A tryptophan on a β-strand near the N-terminus marks the binding site on the target, a Bet v I/major latex protein domain-containing protein from Caryophyllales. The binder is a 68-residue minibinder. All structures and binding effects here are computed, and would need experiments to confirm them.

Target sequence: MDHLDWVEGETKLKCDAEKFFEVWSRKSYLVSQLCPHRYPKIELHEGDWDKVGSVHTWTYVCNEVGEHSFVKIRVDEFDGENRCVNYSYEDGAVIKNHYKTLKSKIQVTPQDEGCIVKWHFDYEKMNKNAPDPNLYIDFLLGTAKDIDACLCSA

Starting binder sequence: EVIRVPMDIDDDNDNLVLVRARQRAPDDPDLFIERFAQYILDPETNRPIGRNLYEVRVPVGGDEPELV

Structure prediction before any mutation:
């Protein structure tokens, strides 16, 4: 814990906390249906979407020219009562080349109106030249806003 | 040596993003660099625009900055 670097980011959403959490963490294939321009494909390889030990591949649009890349993640912990999930990143060309370890946590917290979504990354870089994972935070929060807009217009 | 970085949170701005980070200082293993950023997501693209960044150096094992 005291040896890992971390970054986290949060924003407000207008949709219900449980609804966003259901889309992102219980039925993750919905993310690619709602937000295909960021995540064109999300696949389940092992287990079930909301089960510890399950393995997903999230194919995402990784740059301005529209190239696809992917990350392979495993669910390490699933806390449905607090809308909190921990993931480990196991594969992905960009991720694997920069990080010895990369773990994320999503937390969705109800507010009087809407909710707050937060992503937290713990990581260990392979070397000093590896980038901080701030771009992943930006990408995830932007995806959350796109999903939020879809959920609120329905 | 603990520096507290104020953070201005506007409840009326639905597109505000708050980012916090901590990393081991690359030039001094006895220090952390702690960062705060706040920015707005563009309502049309949901990409960052307008960014305030605050950075402090903190001894390893020191307290985390407190939001103001």
């Amino acid at each position: 814990m005291d040896h890992l670097d971390w970054v986290e980011g949060e924003t407000k959403l207008k949709c219900d906390a449980e609804k966003f959490f259901e889309v992102w963490s219980r039925k993750s294939y919905l993310v690619s249906q709602l937000c295909p321009h960021r995540y064109p494909k999300i696949e389940l390889h092992e287990g079930d979407w909301d089960k510890v030990g399950s393995v997903h591949t999230w194919t995402y649009v990784c740059n301005e020219v529209g190239e696809h890349s992917f990350v392979k993640i495993r669910v390490d912990e699933f806390d449905g009562e607090n809308r909190c999930v921990n993931y480990s990143y196991e594969d992905g060309a960009v991720i694997k080349n920069h990080y010895k370890t990369l773990k994320s946590k999503i937390q969705v917290t109800p507010q009087d109106e809407g909710c707050i979504v937060k992503w937290h990354f713990d990581y260990e870089k392979m070397n000093k030249n590896a980038p901080d994972p701030n771009l992943y935070i930006d990408f995830l929060l932007g995806t959350a806003k796109d999903i939020d807009a879809c959920l609120c217009s329905a | 040596e603990v520096i507290r970085v104020p953070m201005d949170i506007d409840d009326d701005n639905d597109n505000l993003v708050l980012v916090r980070a901590r990393q081991r200082a690359p030039d001094d293993p006895d220090l952390f660099i702690e960062r705060f950023a706040q920015y707005i997501l563009d309502p049309e693209t949901n990409r960052p625009i307008g960014r305030n960044l605050y950075e402090v150096r903190v001894p390893v094992g020191g307290d985390e900055p407190e939001l103001v």

The binder's first strand pairs through backbone hydrogen bonds with the target strand running from Trp6 to Lys12. Its second and third strands meet the target helix bearing Asp138, Leu141 and Lys145. Each round makes substitutions in the parent, the best binder so far.

## Round 1

Arg20Tyr + Tyr39Lys is predicted to be strongly unfavorable for binding, and the parent stays. In the parent, first-strand Arg20 lies against target Trp6, while second-strand Tyr39 hydrogen-bonds to target Asp138. The variant cannot be placed reliably. Losing a positive charge beside target Glu8 may matter, as may losing the phenol at the helix, but the effects cannot be separated.

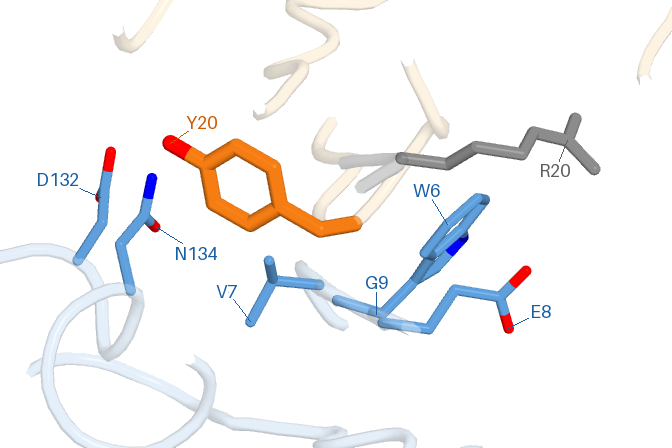
Arg20Tyr laid onto the parent's pose near target Trp6 and Glu8, with the old side chain gray, the new one orange and target residues blue. These views use one predicted model apiece and draw its polar contacts as dashes; some don't hold up in repeat predictions, and the text doesn't count them.

## Round 2

Given Ala21Leu + Leu41Ala, the variant is expected to fall far short of the parent in binding. Binder Ala21 originally rests against target Val7, and binder Leu41 against target Lys145. No dependable bound arrangement emerges afterward. Leucine may crowd the paired strands at position 21, while alanine at 41 may leave the helix poorly covered.

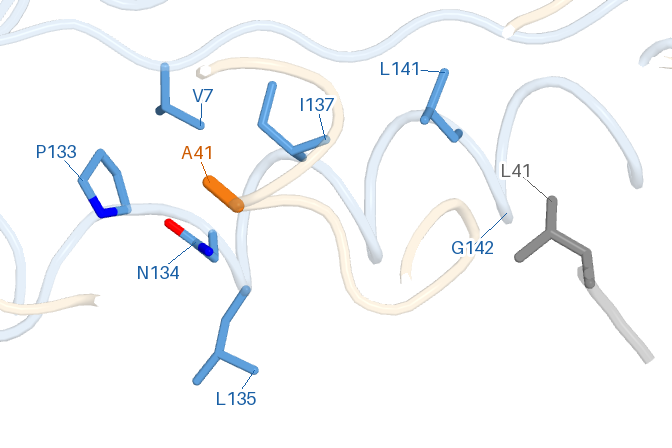
Leu41Ala laid onto the parent's pose, with target Ile137, Leu141 and Gly142.

## Round 3

With Asp14Pro + Ala21Ser, the modelled complex seems much more tightly bound, and this variant becomes the parent. Binder Pro14 keeps the loop's backbone hydrogen bond to target Lys145, and Ser21 still meets target Val7. Binder Tyr39, Leu41 and Asn46 gain contacts with target Asp138, while some with target Arg38, Gly142 and Lys145 lapse. Proline may stiffen the loop, although neither substitution is tested alone.

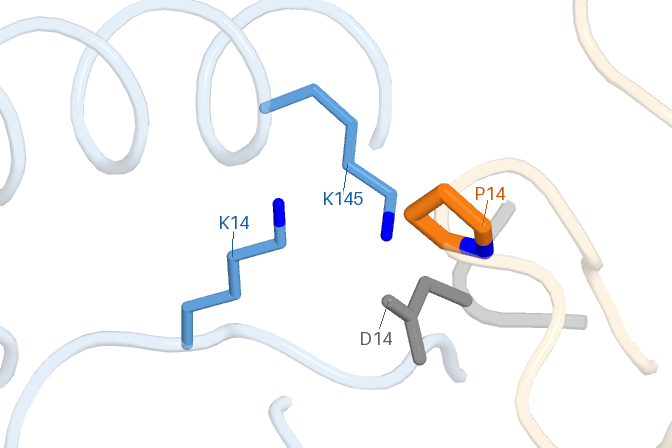
Asp14Pro with target Lys14 and Lys145.

## Round 4

When Asn15Gln + Val17Ala is applied, predicted binding should persist about unchanged, so the parent is retained. Either amide at loop position 15 only grazes target Lys145. Alanine at 17 gives up most of valine's packing against target Leu141. Gains elsewhere, including a salt bridge from binder Asp11 to target Lys12, may compensate.

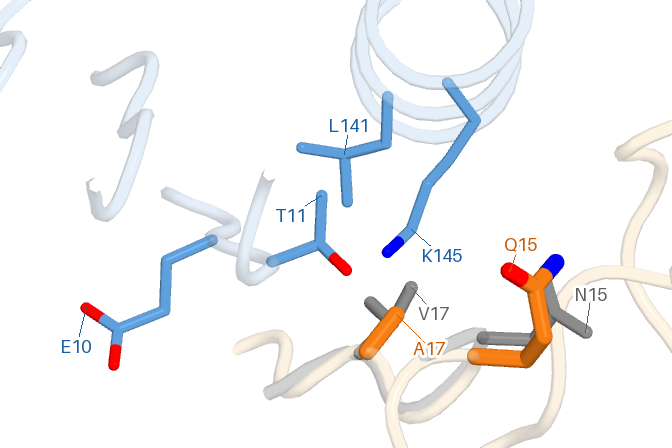
Val17Ala and Asn15Gln with target Glu10, Thr11, Leu141 and Lys145.

## Round 5

Asp11Gln + Leu18Asn renders the binder neither more nor less potent in the prediction, and is not kept. Loop position 11 loses only a marginal contact with target Lys12. Binder Asn18 lacks leucine's packing against target Glu10 but preserves the backbone hydrogen bond, suggesting that strand pairing matters more here than a hydrophobic side chain.

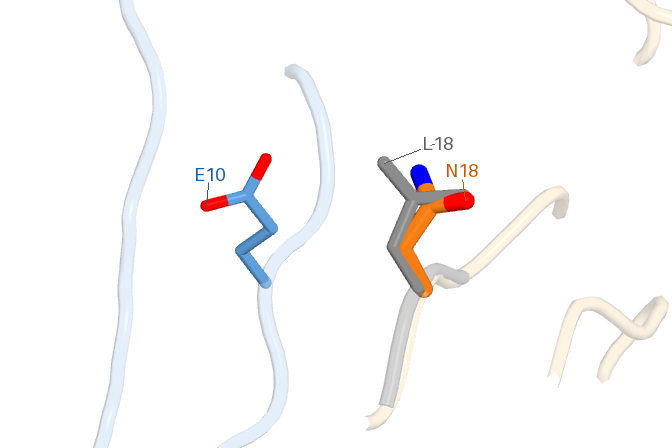
Leu18Asn beside target Glu10.

## Round 6

Asn15Glu + Arg22His is computed to be roughly neutral for binding, leaving the parent in place. Binder Glu15 stays at the fringe, near target Thr11 and Lys145. Like arginine, histidine at 22 lies against target Trp6 and pairs with its backbone, which may explain why the exchange is tolerated.

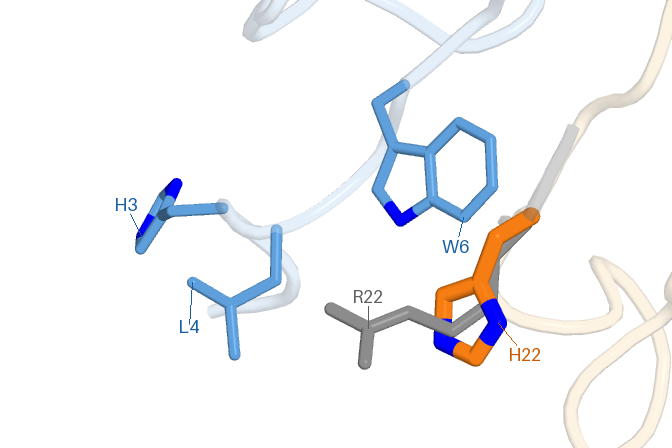
Arg22His with target His3, Leu4 and Trp6.

## Round 7

Given Asp11Leu + Glu34Tyr, the variant is expected to surpass the parent in binding, and both substitutions carry forward. On the binder's second strand, Glu34 has no lasting target contact, whereas Tyr34 reaches target Trp6. Binder Leu11 finds no steady partner, and Arg22 gains a hydrogen bond to the backbone of target Asp2. Aromatic packing may help, as may removing two negative charges near an acidic target strand.

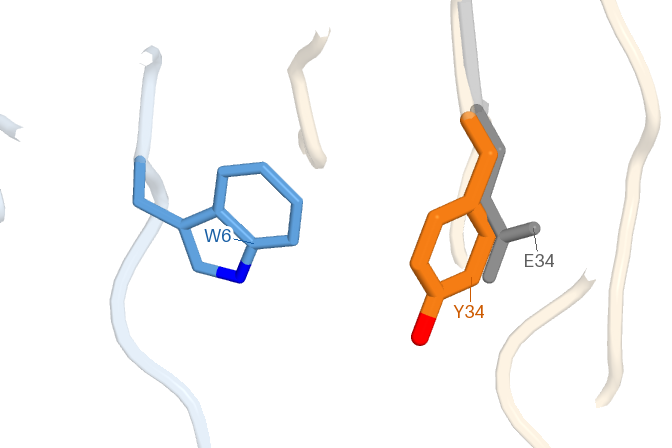
Glu34Tyr beside target Trp6.

## Round 8

With Arg22Asp + Glu64Trp, the modelled complex seems far more loosely bound, and the pair is dropped. In the parent, Arg22 and loop residue Glu64 both touch target Trp6, and Arg22 also hydrogen-bonds to the backbone of target Asp2 and Leu4. The variant has no trustworthy placement. A short carboxylate may be repelled by this acidic segment, and the added tryptophan may be too bulky.

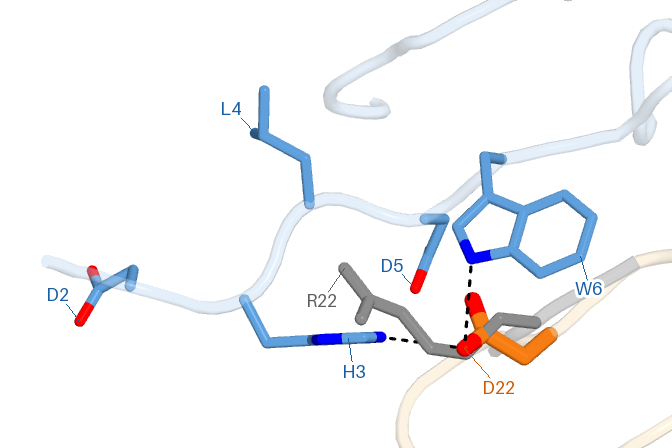
Arg22Asp with target Asp2, Leu4, Asp5 and Trp6.

## Round 9

When Val19Ile + Arg20Asp is applied, predicted binding weakens sharply, so the parent stands. Its Val19 only brushes the target strand and helix, but its Arg20 covers target Trp6 and forms a salt bridge with target Glu8. The variant's position on the target is uncertain. Charge reversal opposite that glutamate is a plausible cause, though isoleucine may contribute.

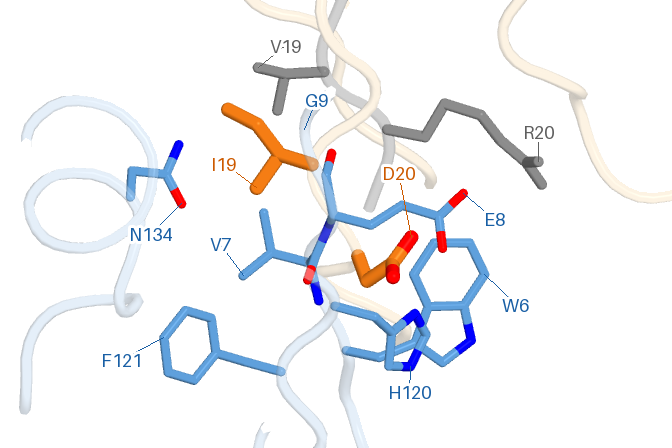
Arg20Asp and Val19Ile laid onto the parent's pose, with target Trp6, Val7, Glu8 and Gly9.

## Round 10

Leu16Met + Arg22Lys renders the binder more potent in the prediction, giving a new parent. Binder Met16 keeps the backbone hydrogen bond to target Thr11. Binder Lys22 holds onto target Trp6 but lacks arginine's bonds to target Asp2 and Leu4, and binder Pro14 releases target Lys145. The benefit may arise elsewhere: binder Asp12 and Arg20 form salt bridges with target Lys12 and Glu10, respectively, and binder Leu11 settles against that glutamate.

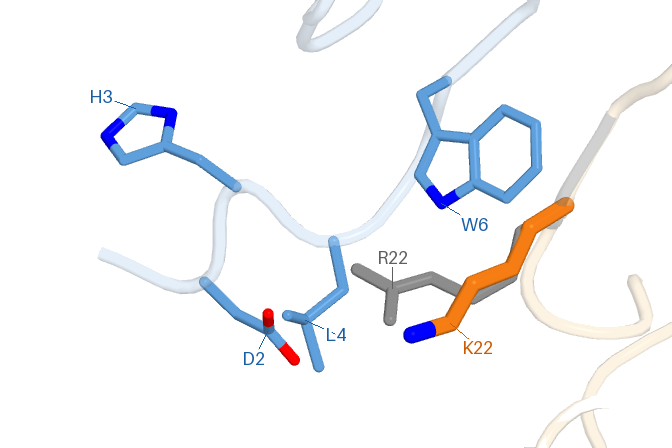
Arg22Lys with target Asp2, His3, Leu4 and Trp6.

## Round 11

Met16Phe + Phe32Glu is predicted to be unfavorable for binding and is set aside. Binder Phe16 maintains the backbone bond to target Thr11, while second-strand position 32 goes from no steady contact to skimming target His3. The salt bridge from binder Arg20 to target Glu10 disappears. That loss, or extra negative charge near the target's acidic N-terminus, could account for the decline.

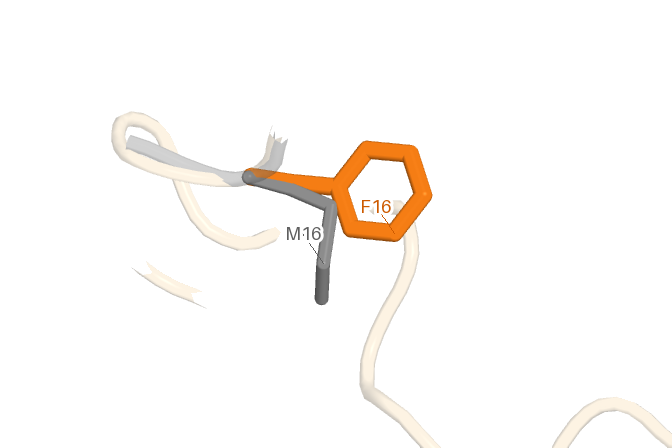
Met16Phe, with no target residue close enough to be drawn.

## Round 12

Given Leu18Phe + Val19Ile, the variant is expected to fall short of the parent in binding. Binder Phe18 reproduces leucine's contacts with target Glu10, and Ile19 meets target Ile137 more fully than valine does. However, binder Arg20 loses its bridge to target Glu10, and binder Tyr39 and Asn46 lose contacts with target Asp138. Added bulk in the first strand may unsettle the surrounding fit.

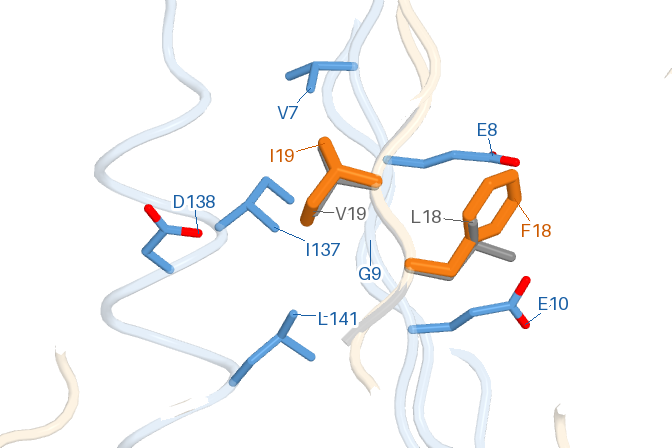
Val19Ile and Leu18Phe with target Glu10, Ile137, Asp138 and Leu141.

## Round 13

With Met16Phe + Leu41Phe, the modelled complex seems much more loosely bound, and the parent remains. Position 16 again keeps its backbone bond. Binder Leu41 sits against target Asp138 and Leu141, whereas Phe41 meets target Gly142. Binder Val17 also loses its packing on target Leu141, and Leu11 and Asp12 lose contacts with the target strand. The larger ring may push the binder out of position.

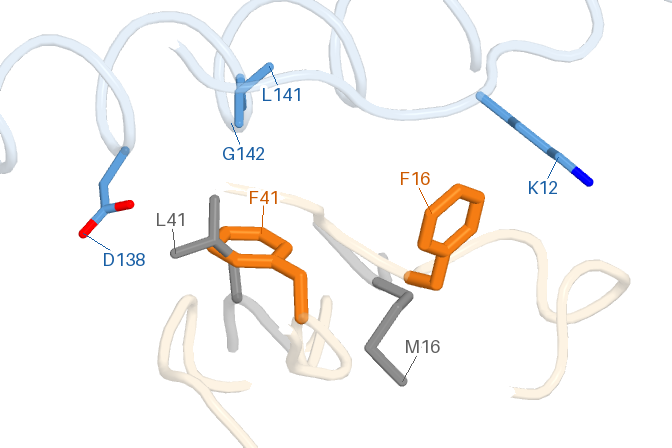
Leu41Phe and Met16Phe with target Lys12, Asp138, Leu141 and Gly142.

## Round 14

When Leu41Tyr + Asn46Lys is applied, binding is expected to weaken, so neither is kept. Binder Tyr41 reaches along the helix to target Gly142 and Lys145. On the third strand, Lys46 trades asparagine's hydrogen bond to the backbone of target Asp138 for a salt bridge with target Asp146. This apparently fails to offset lost packing around target Asp138 and Leu141.

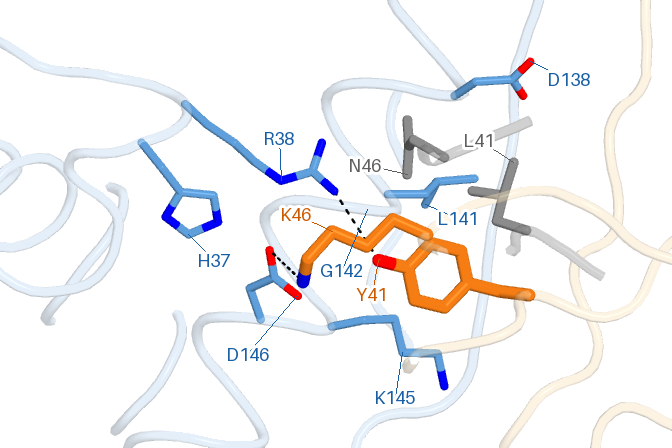
Leu41Tyr and Asn46Lys with target Asp138, Leu141, Gly142, Lys145 and Asp146.

## Round 15

Val19Met + Asn46His renders the binder less potent in the prediction, and the parent is unchanged. Binder Met19 presses against target Val7, Gly9, Asn134 and Ile137, which valine only grazes. Binder His46 bonds to target Arg38 and Asp146 in place of Asp138. Meanwhile, packing on target Glu10 and the salt bridge to target Lys12 are lost, suggesting that the new contacts compromise the fit along the strand.

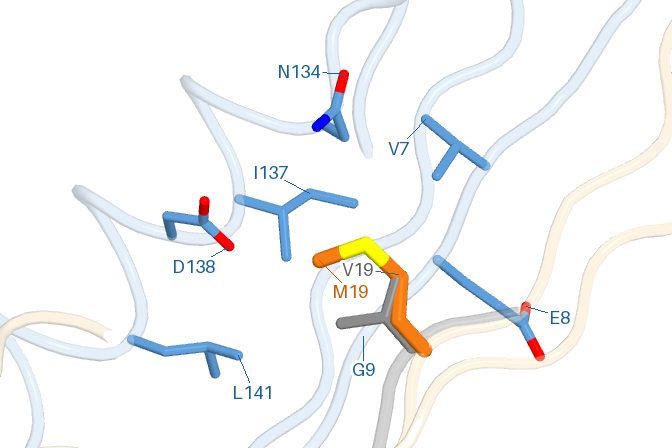
Val19Met with target Val7, Gly9, Asn134 and Ile137.

## Round 16

Tyr34Met + Leu41Val is computed to be unfavorable for binding and is not adopted. In this parent Tyr34 only brushes target Trp6, as does its replacement. Binder Val41 loses target Leu141 and scarcely reaches target Asp138, whose backbone bond with binder Asn46 also lapses. Valine is probably too short to cover this part of the helix.

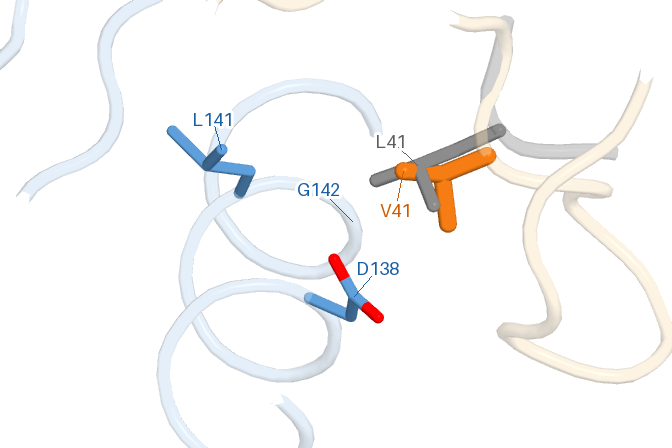
Leu41Val with target Asp138, Leu141 and Gly142.

## The resulting design

The best design is the round 10 variant, predicted to bind far better than the start through a confidently modelled interface. It carries Asp11Leu + Asp14Pro + Leu16Met + Ala21Ser + Arg22Lys + Glu34Tyr.

Final binder sequence: EVIRVPMDIDLDNPNMVLVRSKQRAPDDPDLFIYRFAQYILDPETNRPIGRNLYEVRVPVGGDEPELV

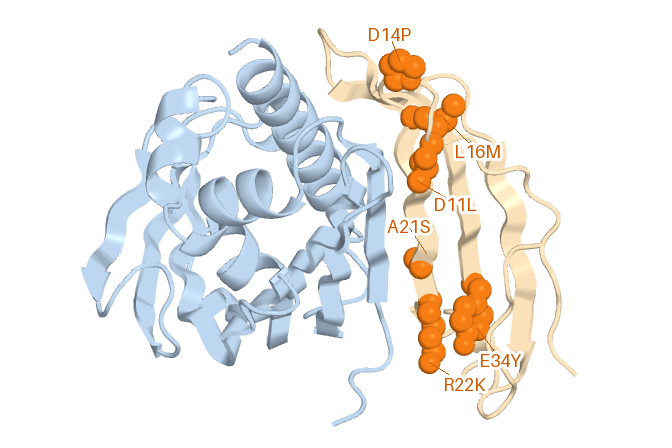
The final complex, with the target pale blue, the binder pale orange and side chains that differ from the start as orange spheres.

The predictions favor a binder strand that pairs with the target backbone from Trp6 to Thr11 and complements its acidic side chains. Binder position 20 suits arginine, which covers target Trp6 and bridges to target Glu8 and Glu10. Position 22 accepts lysine, arginine or histidine against the same tryptophan. The better binders keep compact residues at 19 and 21, and combine Leu11, Asp12 and Pro14 in the loop with Met16 and Tyr34 in the strands.

At the helix, the predictions favor binder Tyr39, Leu41 and Asn46 gathered around target Asp138, with Leu41 and Val17 against target Leu141. Because substitutions come in pairs, individual preferences remain inferences. On that basis, the features to avoid in the binder are acidic residues at 20 or 22, phenylalanine at 16, extra bulk at 19 or 21, larger residues at 46, and either shorter or aromatic replacements for Leu41.